Biochemist: The target is a bacterial HicB-like antitoxin domain-containing protein.

Target sequence: MVEIQPIRVQVELEEDGRFLASVPDLPGVMAYGSNADEAIRKVKSIALQVLADMIESGDDVPAPLKVLFAA

Starting antibody Fv: VH: QVQLVQSGAEVKKPGSSVKVSCKASGGTFSDYFIHWVRQAPGQGLEWIGRIDPEDGYTNYNQKFKGRATITADKSTSTAYMELSSLRSEDTAVYYCARDYYATGTYPAYWGQGTLVTVSS VL: QIQLTQSPSSLSASVGDRVTITCSASSSVELIYWYQQKPGKAPKAWIYYTSRLQSGVPSRFSGSGSGTDYTLTISSLQPEDFATYYCQQFKSGLVTFGGGTKVEIK

The predicted pose of the binder on its target:
């Protein structure tokens, strides 16, 4: 059994009626949507872009991403 | 390649308005916030506001609310910033800048700047 | 609204010197971004997410900090590093820049 926790996404409804999704483990990664599903989809895409840049530069990445690949 | 090309320099009288354009290429225009930042001669960077081109949602520095209007035209991939009731202290280079990621937080790709001179 | 105070406002240094620039926020922020600007040119994105170097930025640059106190450090100043450096933050839909630090030849 894998005991690695997933990368968490938070979603909040803003006062202006927009949904704001964020990724606490990746500060600065956020996205707006007209509904929660849209915000979540966008923030996941942005998170993967940031993580790809971290991998390419040799930075440490969250454990869930490390287990996706085997060499 | 992300490129932002701004309209040319303007000379304006006090009390008038100016509208600066910023045409973006290299990427999906509606996915990324466009920021507007100005710099008076010999001074620092001052953020004016931003727009999400997808739905036109804007945020403004409180200093410019009521005078600055930021808009975007998805069909031409162009953002605009209009500043009304111009004063001599509005003389500055005006920059547009696009986010690096689609987060709205990080103006990373900058236009060449547009000098707006306000003088009698 | 968060204010960013950069220190010093200007400094003179020699090639090879270690240079440290500070950026202090009026209240806690999660991230700081840094920009390099040379006279007559648009700012260049330099450091993002506090410590990550933008593509093409030499490894002699580093960024660090948390909460209210952040730094940009140049380990061994080079002639091309003479410029003005700005910090930037984002919170609650609003962007703020610091006042800038001009790095000049001694």
């Amino acid at each position: 059994m894998v005991e690695i926790q997933p990368i968490r996404v938070q979603v909040e409804l803003e006062e202006d009626g927009r949904f704001l999704a964020s990724v606490p483990d990746l500060p600065g990664v956020m996205a707006y949507g007209s509904n929660a599903d849209e915000a979540i989809r966008k923030v996941k895409s942005i998170a993967l872009q940031v993580l790809a840049d971290m991998i390419e530069s040799g930075d440490d990445v969250p454990a869930p991403l490390k287990v996706l690949f085997a060499a | 390649q992300v490129q932002l090309v701004q309209s040319g320099a303007e000379v304006k009288k006090p009390g008038s308005s100016v509208k600066v354009s910023c045409k973006a290429s290299g990427g999906t225009f509606s996915d990324y916030f466009i920021h507007w930042v100005r710099q008076a001669p010999g001074q620092g960077l001052e953020w004016i506001g931003r727009i999400d081109p997808e739905d036109g949602y804007t945020n403004y520095n409180q200093k410019f609310k009521g005078r600055a209007t930021i808009t975007a035209d998805k069909s031409t991939s162009t953002a605009y910033m209009e500043l009304s009731s111009l004063r001599s202290e509005d003389t500055a280079v005006y920059y547009c800048a696009r986010d690096y990621y689609a987060t709205g937080t990080y103006p990373a790709y900058w236009g060449q700047g547009t000098l707006v001179t306000v003088s009698s | 609204q968060i204010q960013l105070t950069q220190s010093p406002s200007s400094l003179s240094a020699s090639v090879g010197d270690r240079v440290t620039i500070t950026c202090s926020a009026s209240s806690s922020v999660e991230l700081i971004y840094w920009y390099q600007q040379k006279p007559g040119k648009a700012p260049k994105a330099w450091i993002y997410y506090t410590s990550r170097l933008q593509s093409g930025v030499p490894s002699r640059f580093s960024g660090s900090g948390s909460g209210t106190d952040y730094t940009l450090t140049i380990s061994s100043l080079q002639p091309e590093d003479f410029a003005t450096y700005y910090c930037q933050q984002f919170k609650s839909g609003l962007v703020t820049f610091g006042g800038g630090t001009k790095v000049e030849i001694k």

Structural biologist: All structures and binding effects here are computed predictions, not measurements.

Biochemist: Numbering each chain sequentially, what happens with heavy p.Arg50Tyr in CDR-H2 and light p.Arg52Gly in CDR-L2?

Structural biologist: The pair is predicted to destabilize the complex greatly. Heavy Arg50 starts near the similarly charged target Arg18, while light Arg52 touches target Met54, hydrogen-bonds to Ser57 and forms a salt bridge with Asp59. The variant cannot be placed reliably, but losing the light arginine plausibly outweighs any relief from repulsion.

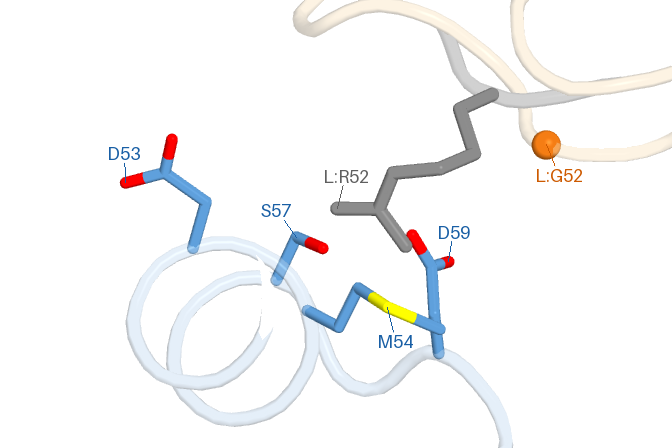
Light p.Arg52Gly near target Met54, Ser57 and Asp59, with the old residue gray, the new orange and the target blue. In every panel, a dashed line is a polar contact in that particular model; the text goes by what most predictions agree on, which may be fewer bonds.

Biochemist: What about light p.Leu31Val in CDR-L1 with light p.Phe90Tyr in CDR-L3?

Structural biologist: This variant is predicted to be beneficial and becomes the parent sequence. Light Val31 keeps leucine's contact with target Pro27 and adds Gly28. Light Tyr90 stays against target Met30 and gains a hydrogen bond to Tyr32, although heavy Phe33 loses touch with that ring. Light Glu30 now reaches target Pro27 and the Gly28 backbone, perhaps because the smaller valine lets the loops approach. Neither swap can be credited alone.

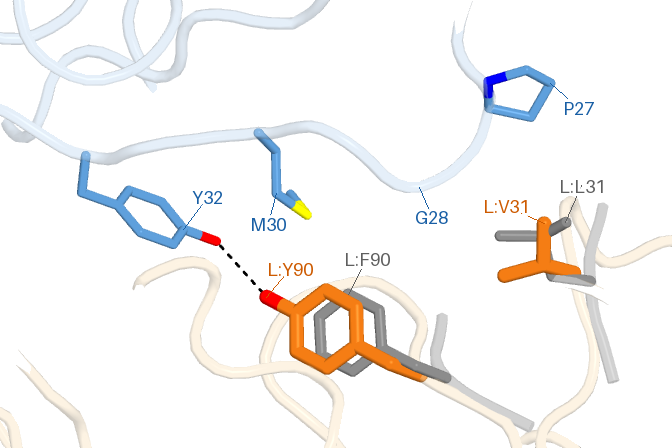
Light p.Leu31Val and p.Phe90Tyr with target Pro27, Gly28, Met30 and Tyr32.

Biochemist: And heavy p.Tyr57Asp in CDR-H2 with heavy p.Thr103Phe in CDR-H3?

Structural biologist: Together they are predicted to be strongly deleterious. Heavy Asp57 trades tyrosine's hydrogen bond to target Asp16 for a salt bridge with Arg18. Heavy Phe103 retains target Ile46 and also reaches Lys42. These contacts don't explain the drop, though burying a charge or accommodating a bulky ring could be costly.

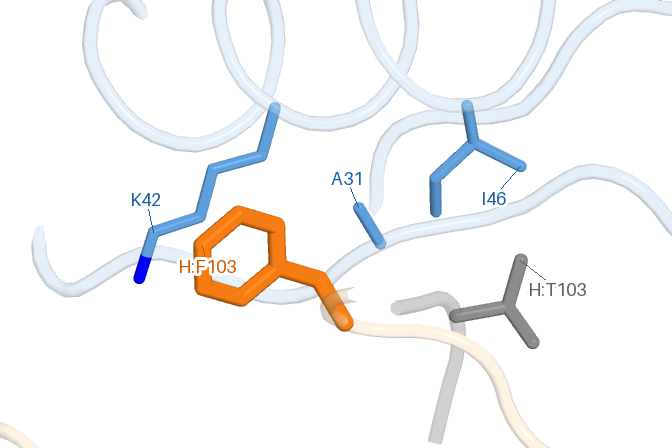
Heavy p.Thr103Phe near target Lys42 and Ile46, with the old binder overlaid on the new pose.

Biochemist: How does heavy p.Tyr101Ser in CDR-H3 fare?

Structural biologist: It is predicted to destabilize the complex severely. The tyrosine lies along a target helix, against Gln49 and Val50, and hydrogen-bonds to Asp53. With serine, no dependable binding arrangement emerges. Serine still offers a hydroxyl, so the ring's surface and reach probably matter.

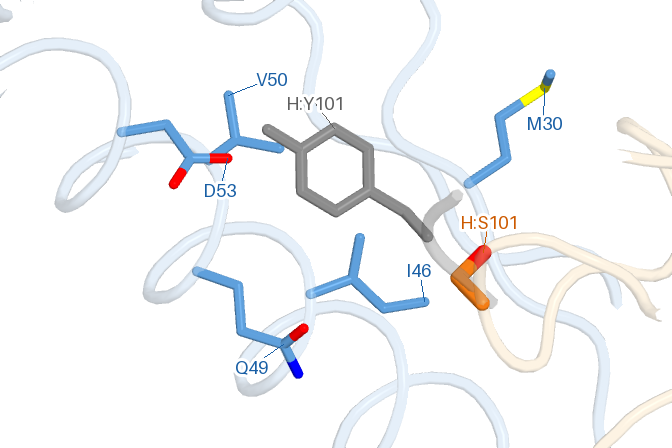
Heavy p.Tyr101Ser with target Gln49, Val50 and Asp53.

Biochemist: And next door, heavy p.Tyr100Pro?

Structural biologist: That swap is predicted to be highly deleterious. Heavy Tyr100 only grazes target Asp53, so direct contacts hardly explain why the variant finds no convincing placement. Proline restricts the backbone and may distort the loop presenting heavy Tyr101.

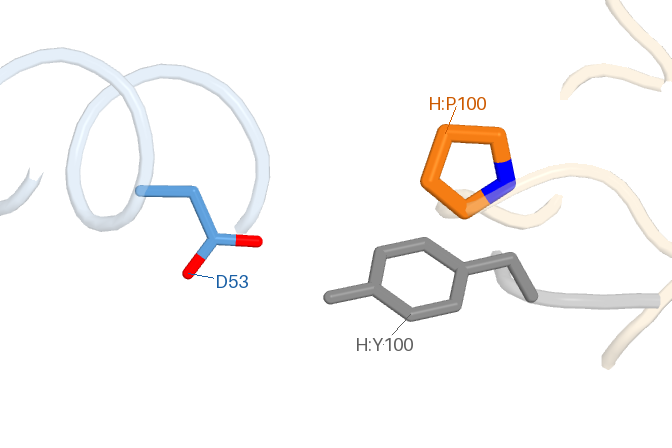
Heavy p.Tyr100Pro beside target Asp53.

Biochemist: What does heavy p.Tyr57Ile do?

Structural biologist: It is predicted to be neutral, and the parent sequence keeps tyrosine. Isoleucine gives up the hydrogen bond to target Asp16 but still rests against Arg18. That suggests the bond is dispensable when a substantial nonpolar side chain maintains the packing.

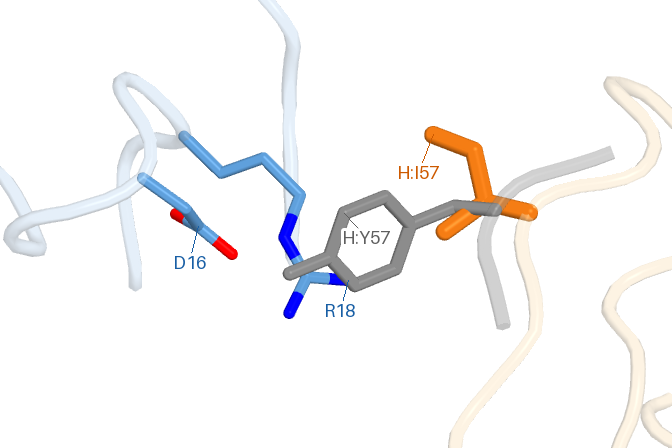
Heavy p.Tyr57Ile with target Asp16 and Arg18.

Biochemist: What about heavy p.Tyr57Pro with heavy p.Tyr101Arg?

Structural biologist: This combination is predicted to destabilize the complex greatly, leaving its geometry uncertain. It removes one tyrosine from target Asp16 and Arg18, and the other from the helix. Arginine could in principle pair with target Asp53, but may replace the ring poorly, while proline may strain CDR-H2.

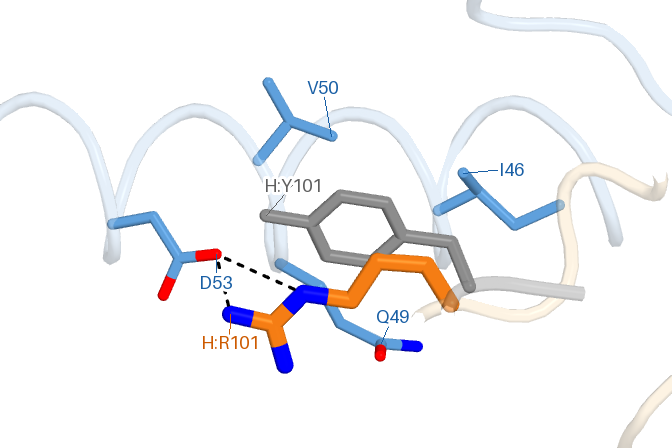
Heavy p.Tyr101Arg near target Gln49, Val50 and Asp53.

Biochemist: And light p.Glu30Arg in CDR-L1 with the framework swap light p.Tyr48Met?

Structural biologist: The variant is predicted to be strongly deleterious. Light Arg30 meets target Met30, abandoning glutamate's contact with Pro27 and hydrogen bond to the Gly28 backbone. Light Tyr48 brushes target Asp53, whereas methionine makes no consistent contact. Light Arg52 also loses its bond to target Ser57. A looser hold by the light chain may be responsible.

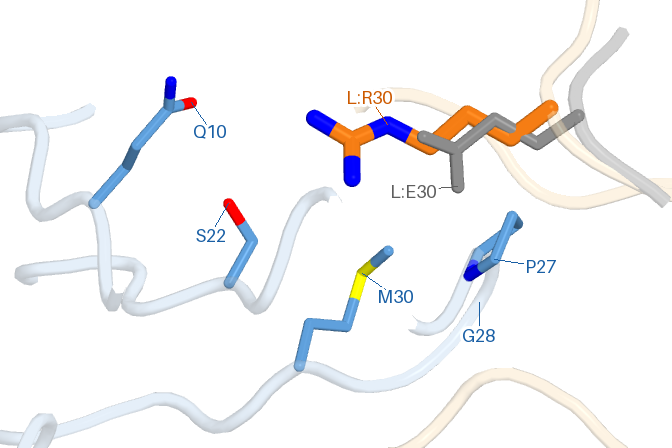
Light p.Glu30Arg with target Pro27, Gly28 and Met30.

Biochemist: How about heavy p.Tyr57Glu alone?

Structural biologist: Glutamate is predicted to destabilize the complex severely, with no trustworthy pose to inspect. Target Arg18 might seem an inviting partner, but the tyrosine also contacts Asp16, which could repel an acid. Since isoleucine is tolerated, this position seems to prefer uncharged bulk.

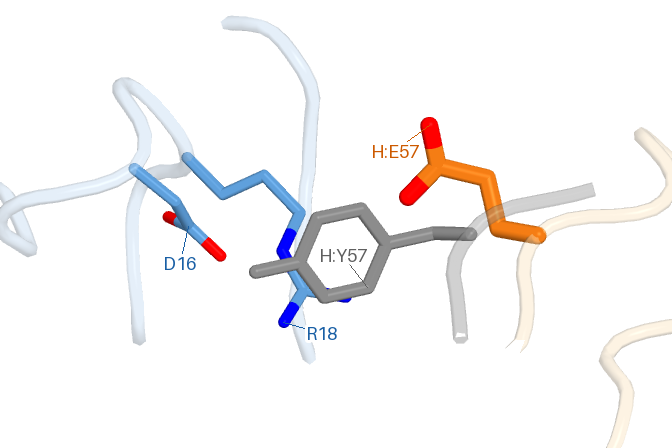
Heavy p.Tyr57Glu beside target Asp16 and Arg18.

Biochemist: What follows from light p.Tyr49Asn and p.Arg52Ser, both in CDR-L2?

Structural biologist: They are predicted to be highly deleterious. Light Tyr49 covers target Gly28, Val29 and Val50, while light Arg52 spans target Met54, Ser57 and Asp59. The new contacts are too uncertain to describe, but both short polar replacements probably lack the reach to cover these surfaces.

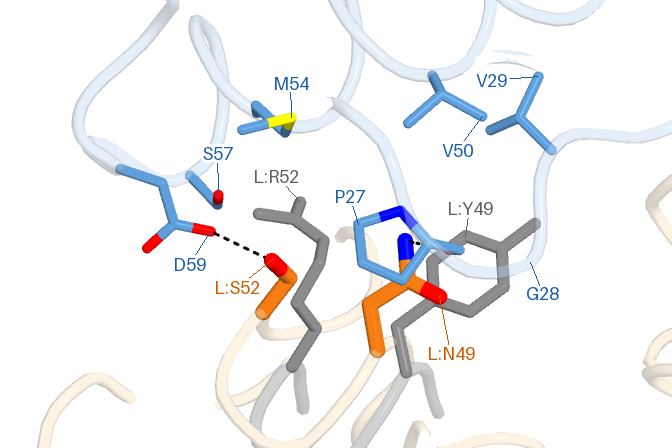
Light p.Tyr49Asn and p.Arg52Ser near target Gly28, Val29, Val50, Met54, Ser57 and Asp59.

Biochemist: And heavy p.Arg50Leu with light p.Tyr48Asn?

Structural biologist: These swaps are predicted to destabilize the complex greatly, and no reliable arrangement appears. The old contacts offer little explanation: heavy Arg50 sits near the positive target Arg18, and light Tyr48 scarcely meets target Asp53. Either might instead support the antibody's own loops.

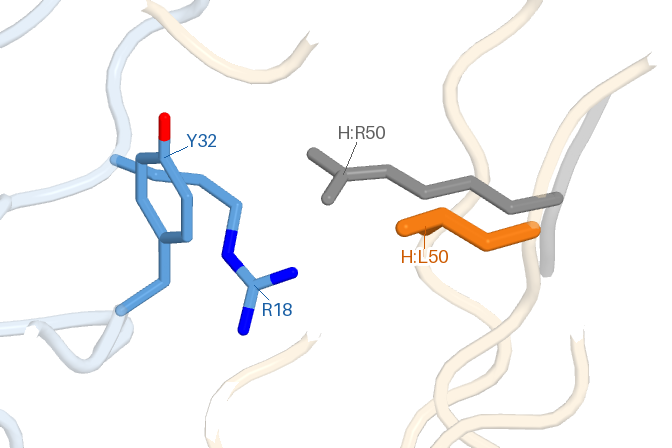
Heavy p.Arg50Leu with target Arg18 and Tyr32.

Biochemist: What about heavy p.Thr103Ser with the reversion light p.Tyr90Phe?

Structural biologist: The pair is predicted to be neutral, so neither is kept. Lacking threonine's methyl group, heavy Ser103 only skims target Ile46, Met30 and Tyr32, while heavy Tyr101 picks up target Ile46. Light Phe90 loses the hydrogen bond to target Tyr32 but lies against it and Met30. Small losses and gains may cancel.

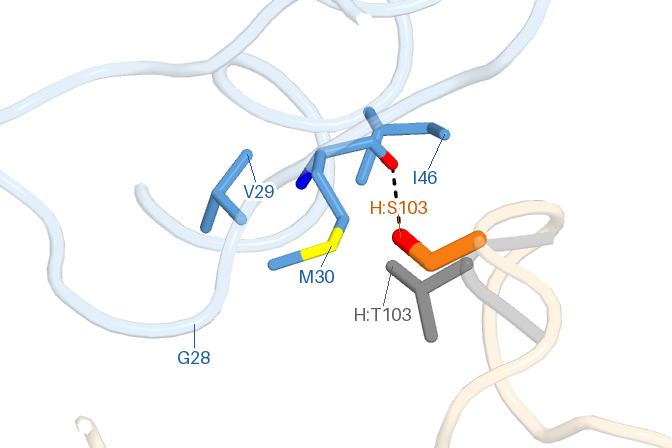
Heavy p.Thr103Ser near target Met30 and Ile46.

Biochemist: How does light p.Arg52Tyr turn out?

Structural biologist: By itself, it is predicted to be strongly deleterious. Tyrosine touches target Met54 and Asp59 and hydrogen-bonds to the Asp60 backbone, but the salt bridge and Ser57 bond disappear. Light Glu30 also lets go of target Pro27 and Gly28. Bulk apparently cannot replace arginine's charged, hydrogen-bonding tip.

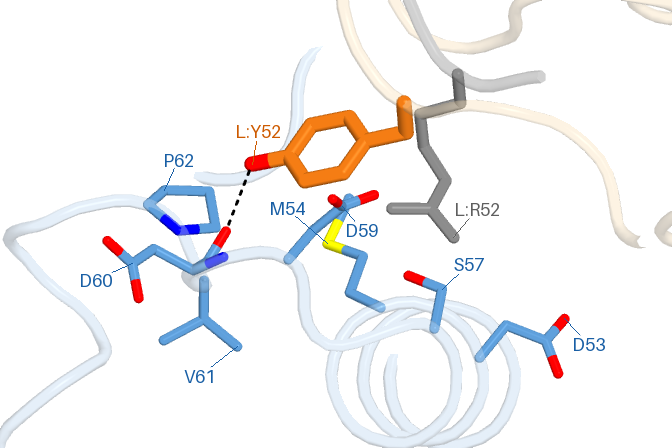
Light p.Arg52Tyr with target Met54, Ser57, Asp59 and Asp60.

Biochemist: And heavy p.Thr103Ser with light p.Gly93Arg in CDR-L3?

Structural biologist: This variant is predicted to stabilize the complex, and both swaps enter the parent sequence. Where glycine merely brushes target Tyr32, light Arg93 forms salt bridges with target Glu14 and Asp16. Heavy Ser103 leaves target Ile46 to heavy Tyr101 and nestles against target Met30, hydrogen-bonding to its backbone. Heavy Asp52 also pairs with target Arg18. Serine's appearance in the neutral pair hints that arginine drives the gain, but no variant isolates it.

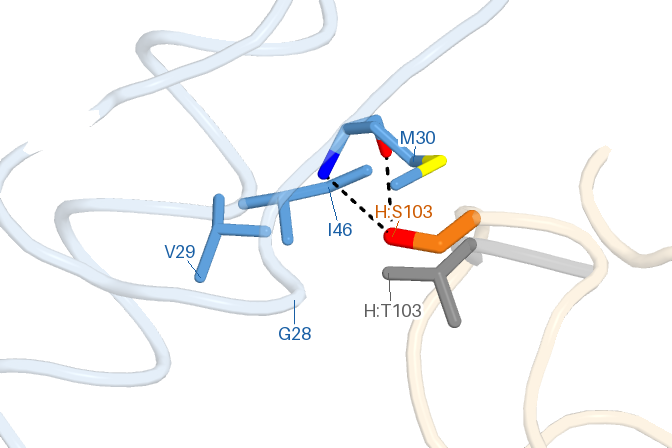
Heavy p.Thr103Ser beside target Gly28, Val29, Met30 and Ile46.

Biochemist: What happens with heavy p.Asp52Val in CDR-H2 and light p.Arg52Asn?

Structural biologist: They are predicted to destabilize the complex severely. Heavy Val52 loses the salt bridge to target Arg18 and finds no lasting partner. Light Asn52 only just reaches target Met54 and Asp59, without arginine's bonds. Charge pairing is lost on both chains, so either swap could be responsible.

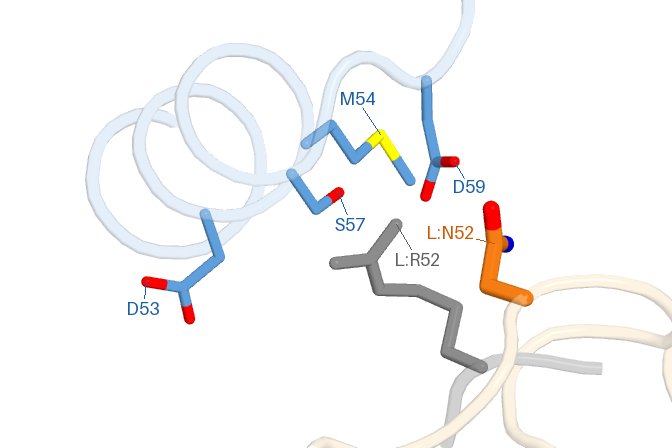
Light p.Arg52Asn with target Met54, Ser57 and Asp59.

Biochemist: And the reversion heavy p.Ser103Thr with light p.Tyr49Arg?

Structural biologist: That variant is predicted to be highly deleterious. Heavy Thr103 returns to target Ile46, giving up the Met30 backbone bond. Light Arg49 keeps target Val50 and bonds to the Pro27 backbone, but leaves Gly28 and Val29. Threonine is tolerated in earlier parent sequences, so I suspect the charge placed on this nonpolar patch.

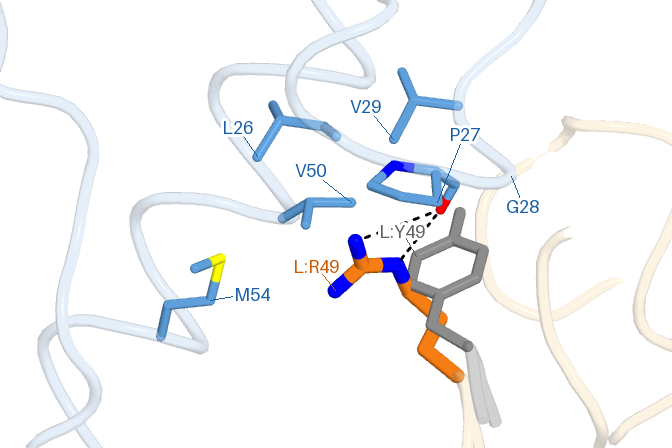
Light p.Tyr49Arg near target Pro27, Gly28, Val29 and Val50.

Biochemist: What does heavy p.Tyr57Trp do?

Structural biologist: Tryptophan is predicted to be beneficial and joins the parent sequence. It gives up tyrosine's contacts with target Asp16 and lies against both Arg18 and Tyr32. Meanwhile, heavy Asp52 loses its salt bridge, light Tyr90 loses its hydrogen bond, and light Arg93 comes near the positive target Arg18. The broader ring's packing seems to outweigh those costs.

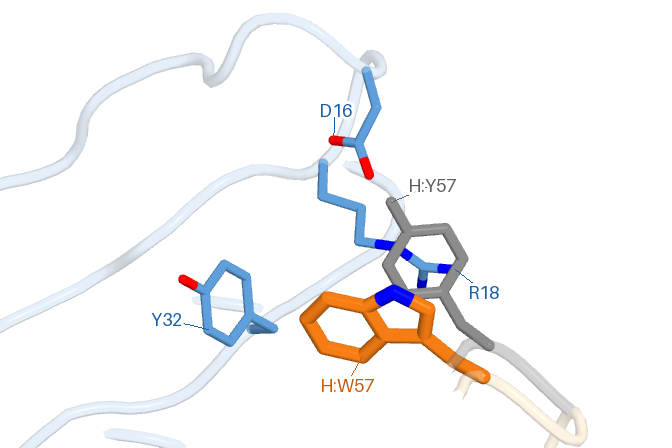
Heavy p.Tyr57Trp with target Asp16, Arg18 and Tyr32.

Biochemist: How about heavy p.Ser103Arg with light p.Arg52Lys?

Structural biologist: The pair is predicted to destabilize the complex greatly. Heavy Arg103 leaves target Met30 for Lys42, another positive residue. Light Lys52 preserves the contact with target Met54 and the Asp59 salt bridge, but loses the hydrogen bonds to Ser57 and the Asp53 backbone. Excess bulk on the heavy chain, lost bonds on the light chain, or both could explain it.

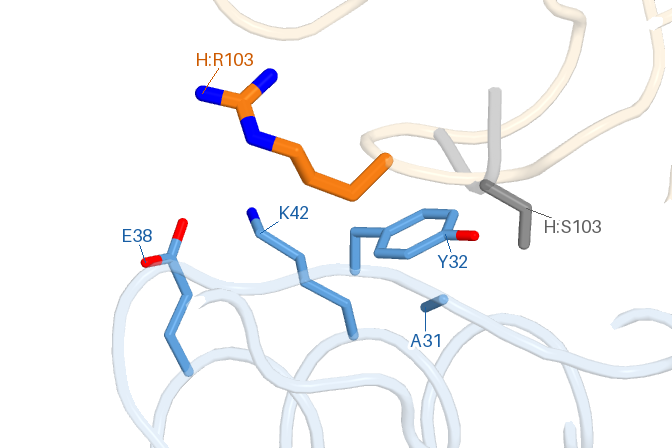
Heavy p.Ser103Arg near target Tyr32, Glu38 and Lys42, with the old binder overlaid on the new pose.

Biochemist: Which design is best overall?

Structural biologist: The one carrying heavy p.Tyr57Trp and p.Thr103Ser with light p.Leu31Val, p.Phe90Tyr and p.Gly93Arg. Together these are predicted to stabilize the complex greatly relative to the start, with a confidently modelled interface.

Its sequence: VH: QVQLVQSGAEVKKPGSSVKVSCKASGGTFSDYFIHWVRQAPGQGLEWIGRIDPEDGWTNYNQKFKGRATITADKSTSTAYMELSSLRSEDTAVYYCARDYYASGTYPAYWGQGTLVTVSS VL: QIQLTQSPSSLSASVGDRVTITCSASSSVEVIYWYQQKPGKAPKAWIYYTSRLQSGVPSRFSGSGSGTDYTLTISSLQPEDFATYYCQQYKSRLVTFGGGTKVEIK

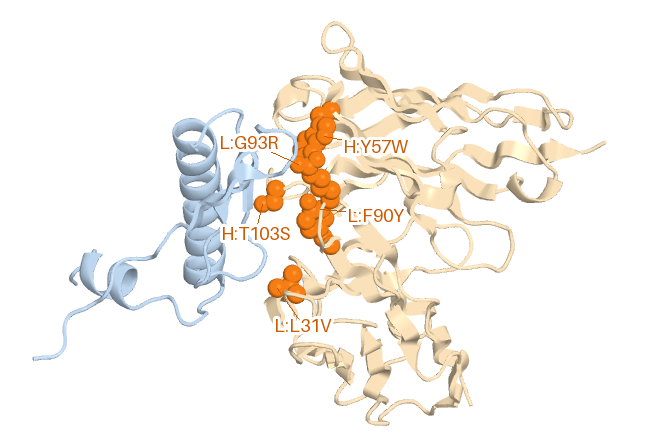
The final complex, with the target pale blue, the binder pale orange and side chains that differ from the start as orange spheres.

Biochemist: So what does this target want from a binder?

Structural biologist: The predictions favor aromatic rings over its exposed surfaces: heavy Tyr101 along the target helix from Ile46 to Asp53, light Tyr49 over target Gly28, Val29 and Val50, and heavy Trp57 against target Arg18 and Tyr32.

They also favor complementary charges, with light Arg52 at target Asp59, light Arg93 at target Glu14 and Asp16, and heavy Asp55 at target Arg18. Along target Pro27 to Met30, they favor compact light Val31 and heavy Ser103, an aromatic at light 90, and a backbone hydrogen bond from light Glu30. Those preferences, like the ones at light 49 and 93, rest on paired swaps.

They argue against an acid at heavy 57, proline at heavy 100, and losing heavy Tyr101 or light Arg52. With less certainty, they also disfavor bulky side chains at heavy 103 and replacing heavy Arg50 or light Tyr48.